# An antibody Fv against a Pseudomonas Knr4/Smi1-like protein

The target was a Knr4/Smi1-like domain-containing protein from Pseudomonas.

Target sequence: MDRYEDLQPDKASGLLAKLETANAQVLAALTADHSQVPADYVAFMKELGWGEVGEAAYMLYEGLLTPDQVYDEDDELPLDGILLFGDDMQGYCSGFDTNNGWVVVDIDPVSREAHQVADSFSEYIREMLNDL

Starting heavy (HC) and light (LC) chains, each numbered sequentially: VH: EVKLHQSGAELVNPGASVKISCKAPGYVLKRDKMEWVKQRPGHGLEWIGEIVHQNGKTNYNEKFKDKATFTADTSSNTAYMQLSSLTSDDSAVYYCAKNFTLYWGQGTTVTVSS VL: DIELTQSPSSMYASLGERVTITCKASQDIKKFLNWFQQKPGKSPKTLIYHAQRLMDGVPSRFSGSGSGQDYSLIISSLEFEDMGIYYCLQGRNRPLTFGGGTKLELK

Nothing was assayed, and every structure and effect on binding is a model's prediction.

## 1. HC D32Y

HC D32Y altered CDR-H1 of the starting design, which could not be placed reliably on the target. The variant was predicted to be a better binder and became the template. The tyrosine only grazed target M89, so removing a negative charge near an acidic surface may have mattered more than that contact.

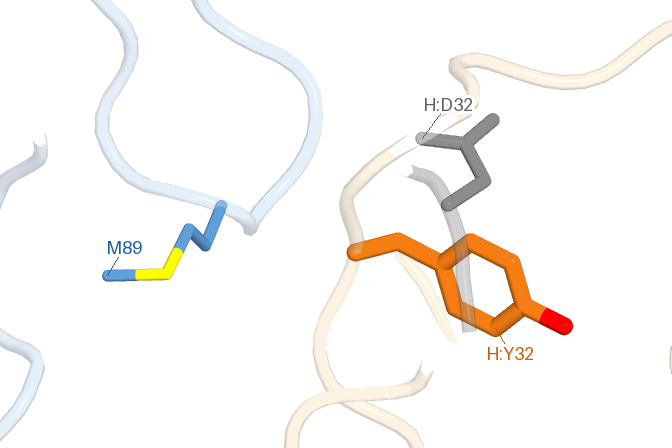
HC D32Y beside target M89, with the old side chain gray, the new one orange and the target blue. The close-ups each come from a single predicted structure, whose polar contacts are dashed; only those that persist from model to model count as bonds in the text.

## 2. HC V28K

HC V28K replaced a CDR-H1 valine that brushed target Y71 and D72. The predicted effect on binding was unfavorable, and the template stood. Although lysine might seem suited to a nearby aspartate, the variant had no dependable pose to explain the result.

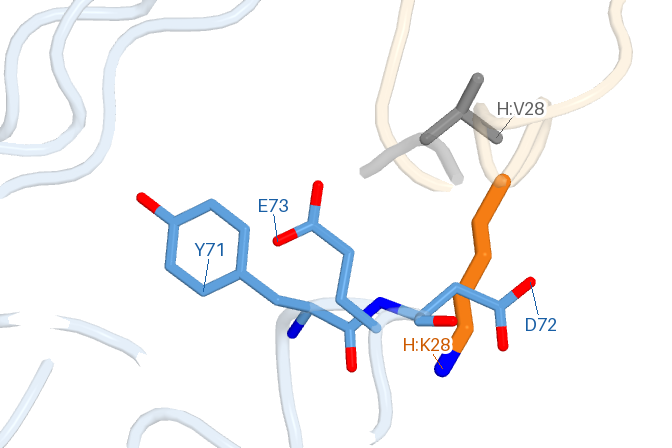
HC V28K overlaid on the template's pose, with target Y71, D72 and E73.

## 3. HC Y103F + LC F32W

HC Y103, in CDR-H3, lightly touched target P109 and V110, while LC F32, in CDR-L1, had no lasting contact. With HC Y103F + LC F32W, the target was expected to find a tighter partner, and both were kept. HC F103 made no persistent contact, but LC W32 lay against target Y92. The larger ring's reach plausibly helped, though neither substitution was tested alone.

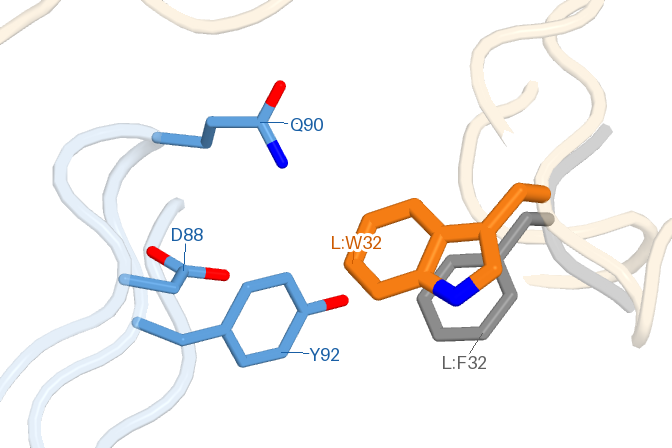
LC F32W with target D88, Q90 and Y92.

## 4. HC R31H

HC R31H replaced a CDR-H1 arginine that rested on target M59 and M89 and formed a salt bridge with D87. The model marked this as a probable gain in binding, and it entered the template. Histidine hydrogen-bonded to target D87 and nestled against it and Y61. A compact polar ring apparently suited this aromatic and acidic spot better than a long cation.

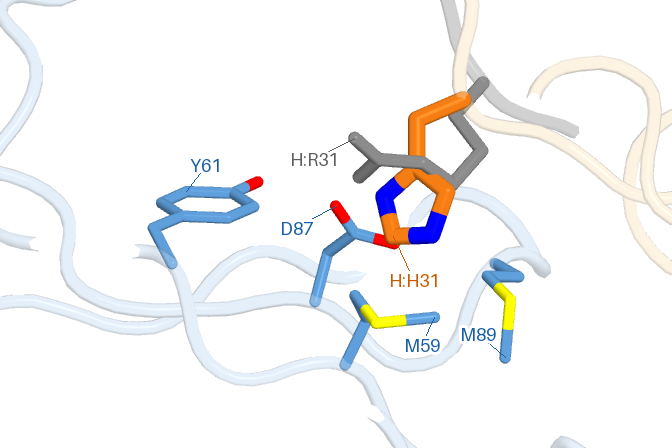
HC R31H with target M59, Y61, D87 and M89.

## 5. HC L29D + HC F100Y

HC L29, in CDR-H1, leaned on target V70, and HC F100, in CDR-H3, on target Q90. HC L29D + HC F100Y was computed to be roughly neutral for binding and was not kept. HC D29 traded its hydrophobic contact for a salt bridge with target R112, HC Y100 stayed on target Q90, and HC K30 gained contact with target Y61 and L65. Gains and losses may have cancelled.

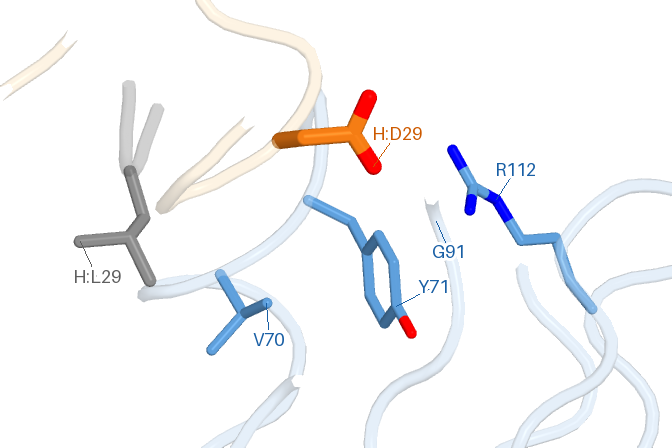
HC L29D, with the template overlaid on the variant's pose, beside target V70, Y71, G91 and R112.

## 6. HC V28K + HC V52L + HC F100A + HC F103Y

HC V28 skimmed target V70, Y71 and D72, HC V52 in CDR-H2 rested on target M89, HC F100 met target Q90, and HC F103 had no stable contact. Substituting all four was predicted to give the target a tighter partner, and the variant became the template.

HC K28 lay along target Q69, Y71 and D72, hydrogen-bonded to the backbone of D68 and paired backbone to backbone with V70. HC L52 and HC A100 kept their predecessors' partners, and HC Y103 again brushed target P109 and V110. Elsewhere, HC Y27 gained contact and a backbone hydrogen bond with target G91, and HC L29 reached target L65, while HC K33 lost its packing with target M89 and HC K57 with target E52.

CDR-H1 thus appeared better seated, although no single substitution can take the credit. HC V28K alone had been unfavorable in an earlier template, so its value probably depended on its surroundings.

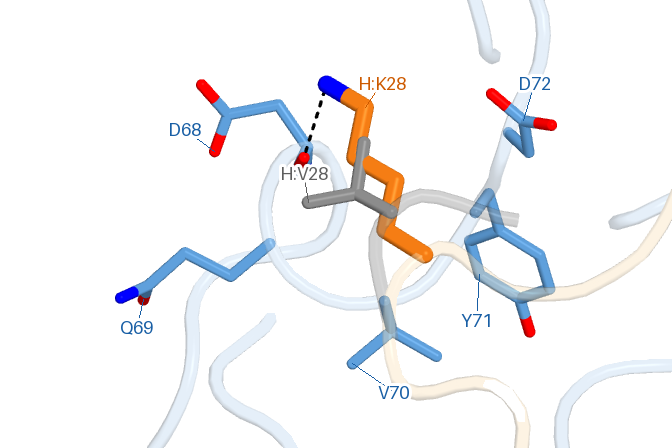
HC V28K with target D68, Q69, V70, Y71 and D72.

## 7. HC Y103K + LC Y49K + LC R53K

These substitutions placed three lysines around one target patch. HC Y103 had grazed target P109 and V110, the framework residue LC Y49 had covered both and hydrogen-bonded to D108, and LC R53 in CDR-L2 had formed a salt bridge with target D108. The variant was predicted to be a far worse binder and was dropped. No reliable pose remained. Lysine could offer charge to the aspartate, but probably could not replace a ring's cover of proline and valine.

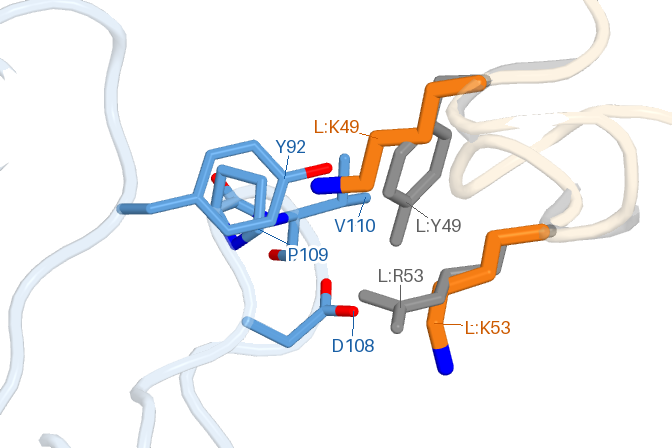
LC Y49K + LC R53K overlaid on the template's pose, with target Y92, D108, P109 and V110.

## 8. HC K30R + LC Y49W

HC K30R changed a CDR-H1 residue with no steady partner, while LC Y49W enlarged the ring lying over target D108, P109 and V110. The predicted effect was strongly unfavorable, and the template was retained. The binder again could not be placed with confidence. Tryptophan is bulkier and lacks tyrosine's hydroxyl, which suggests that aromatic character was not enough, though the arginine may have contributed.

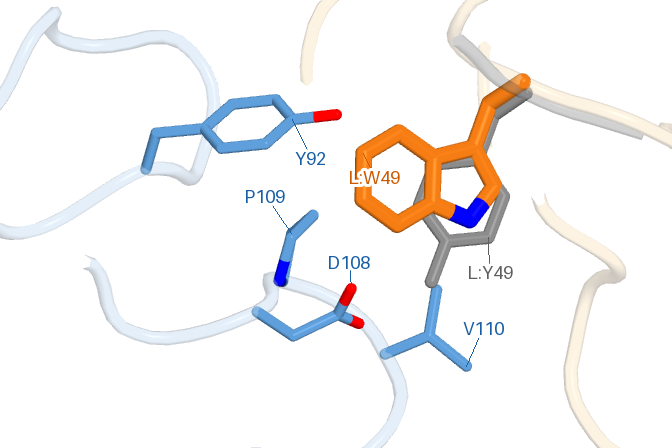
LC Y49W overlaid on the template's pose, with target Y92, D108, P109 and V110.

## 9. HC N99F + HC A100P

HC N99 and HC A100 both sat against target Q90. Given HC N99F + HC A100P, the target was expected to find a much looser partner, and the pair was discarded. Both new residues still met target Q90, and the proline also reached G91 and Y92, but HC Y27 lost target Y71 and G91, including its hydrogen bond. A bulkier, stiffer CDR-H3 may have displaced CDR-H1.

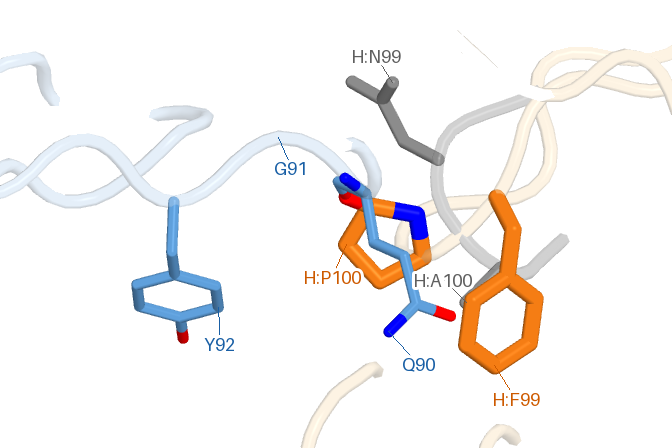
HC N99F + HC A100P with target Q90, G91 and Y92.

## 10. HC G26K + HC H31F + HC A100P + HC L102D

In CDR-H1, HC G26 brushed target D72, and HC H31 met target Y61 and hydrogen-bonded to D87. In CDR-H3, HC A100 touched target Q90, and HC L102 rested on target P109. Replacing all four gave a variant modelled as a far worse binder, and it was set aside. It had no trustworthy pose. Phenylalanine cannot make histidine's hydrogen bond, and aspartate poorly suits a nonpolar patch beside target D108, but the causes could not be separated.

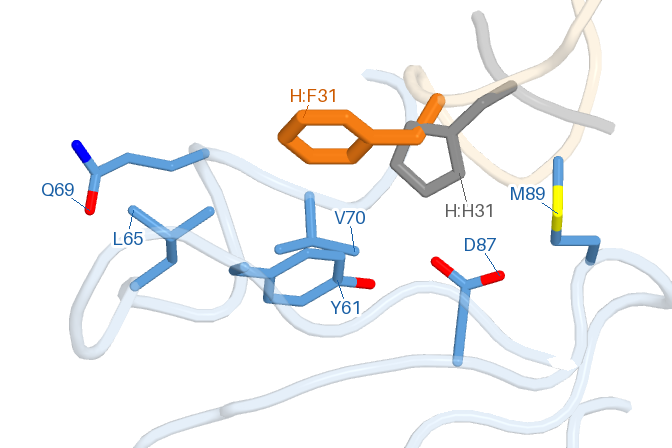
HC H31F with target Y61, L65, Q69, V70, D87 and M89.

## 11. HC G26M + HC Y27R + HC Y103R

HC G26 grazed target D72, and HC Y103 grazed target P109 and V110. HC Y27 lay among target V70, Y71, G91 and C93, hydrogen-bonding to the G91 backbone. The three substitutions were computed to be about neutral for binding, leaving the template unchanged.

HC M26 and HC R27 only skimmed target D72, and HC R103 had no lasting partner. HC K28 exchanged its backbone pairing with target V70 for hydrogen bonds to Y71 and D72. HC H31 gained packing with target D87, while HC L29 lost target L65 and HC N99 lost target Q90. Rearrangement of CDR-H1 perhaps offset the missing tyrosine.

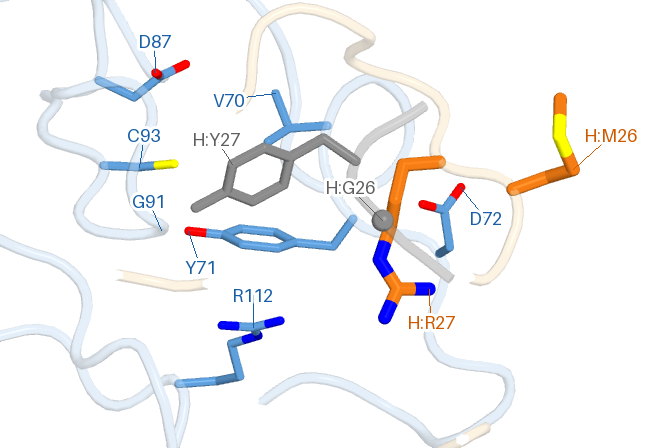
HC G26M + HC Y27R with target V70, Y71, D72, D87, G91, C93 and R112.

## 12. HC K33R

HC K33, in CDR-H1, touched target A56 and Q90, hydrogen-bonded to the A56 backbone and paired backbone to backbone with M89. With HC K33R, the target was predicted to find a looser partner, so lysine stayed. Arginine preserved the hydrogen bonds but shifted its packing from target A56 to M89, and HC H31 drew against target D87. These modest changes do not clearly explain the result, though the broad guanidinium group may have fitted less well.

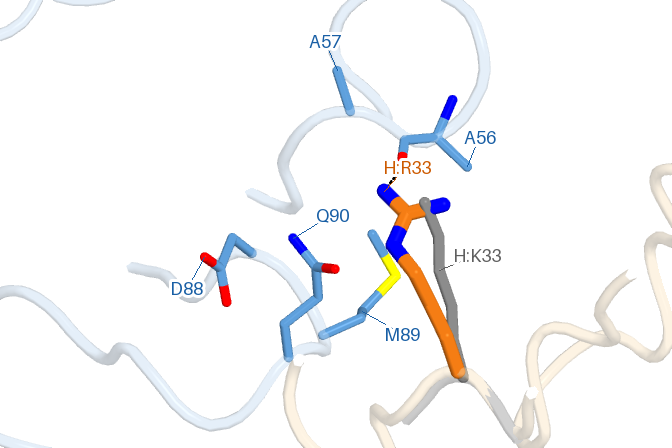
HC K33R with target A56, A57, D88, M89 and Q90.

## 13. HC Q54Y + HC T101M + HC L102I

HC Q54, in CDR-H2, just reached target M59. In CDR-H3, HC T101 had no steady contact and HC L102 rested on target P109. The triple variant was predicted to be a better binder and became the template. HC Y54 settled against target M59, HC I102 covered both target P109 and V110, and HC K33 regained packing with target M89. HC M101 found no lasting partner. Fuller cover of nonpolar surface probably helped, although the contributions were not isolated.

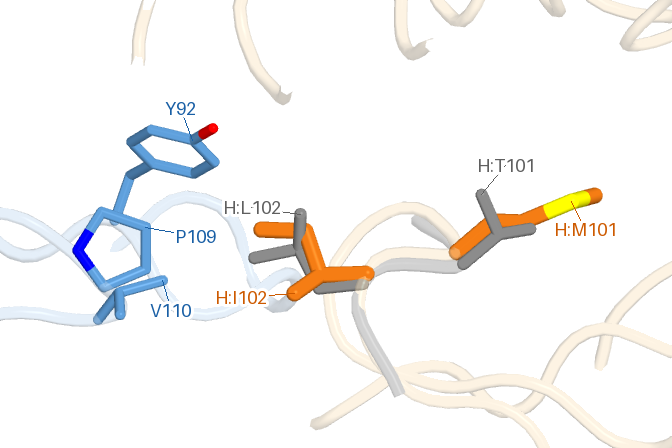
HC T101M + HC L102I with target Y92, P109 and V110.

## 14. HC Y27W + HC I102V + LC D56G

In this template, HC Y27 lay against target Y71, HC I102 covered target P109 and V110, and LC D56 in CDR-L2 brushed target V110. The predicted effect of substituting all three was unfavorable, and none was kept. HC W27 left target Y71 for V70, D87, G91 and C93, and HC K28 gained packing with target V70. However, HC V102 only grazed target V110, and LC G56 had no stable contact. Uncovering the proline and valine may have outweighed the tryptophan's new contacts.

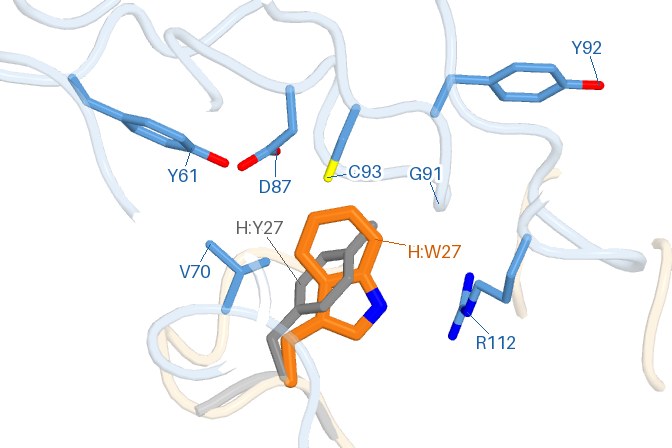
HC Y27W with target Y61, V70, D87, G91, Y92, C93 and R112.

## What the target wants from a binder

Variant 13 was the best design, with a confidently modelled interface and far better predicted binding than the start. It carried HC V28K + R31H + D32Y + V52L + Q54Y + F100A + T101M + L102I, together with LC F32W.

Its sequence: VH: EVKLHQSGAELVNPGASVKISCKAPGYKLKHYKMEWVKQRPGHGLEWIGEILHYNGKTNYNEKFKDKATFTADTSSNTAYMQLSSLTSDDSAVYYCAKNAMIYWGQGTTVTVSS VL: DIELTQSPSSMYASLGERVTITCKASQDIKKWLNWFQQKPGKSPKTLIYHAQRLMDGVPSRFSGSGSGQDYSLIISSLEFEDMGIYYCLQGRNRPLTFGGGTKLELK

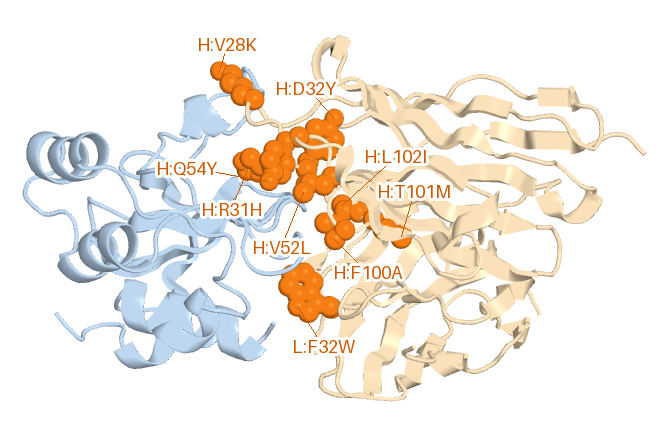
The final complex, with the target pale blue, the binder pale orange and side chains that differ from the start as orange spheres.

The predictions favor a CDR-H1 that combines packing with hydrogen bonds: HC Y27 and HC K28 along target D68 to D72, a nonpolar HC L29 against target Y61, L65 and V70, a polar ring at HC 31 for target D87, and lysine at HC 33 for the backbone of target A56 and M89.

They also favor nonpolar cover elsewhere, with HC L52 on target M89, HC Y54 on target M59, LC W32 on target Y92, and HC I102, LC Y49 and LC M55 over the target P109 and V110 patch. Modest side chains at HC 99 and 100 suffice beside target Q90. Cations meet the surrounding acids: HC K57 at target E52 and E55, LC R53 at target D108, and LC K30 at target D131.

The predictions argue against aspartate at HC 32 and arginine at HC 33. Less certainly, because these changes came in combinations, they discourage replacing LC Y49, making HC 102 smaller or acidic, removing the polarity of HC 31, and introducing bulk at HC 99 or proline at HC 100.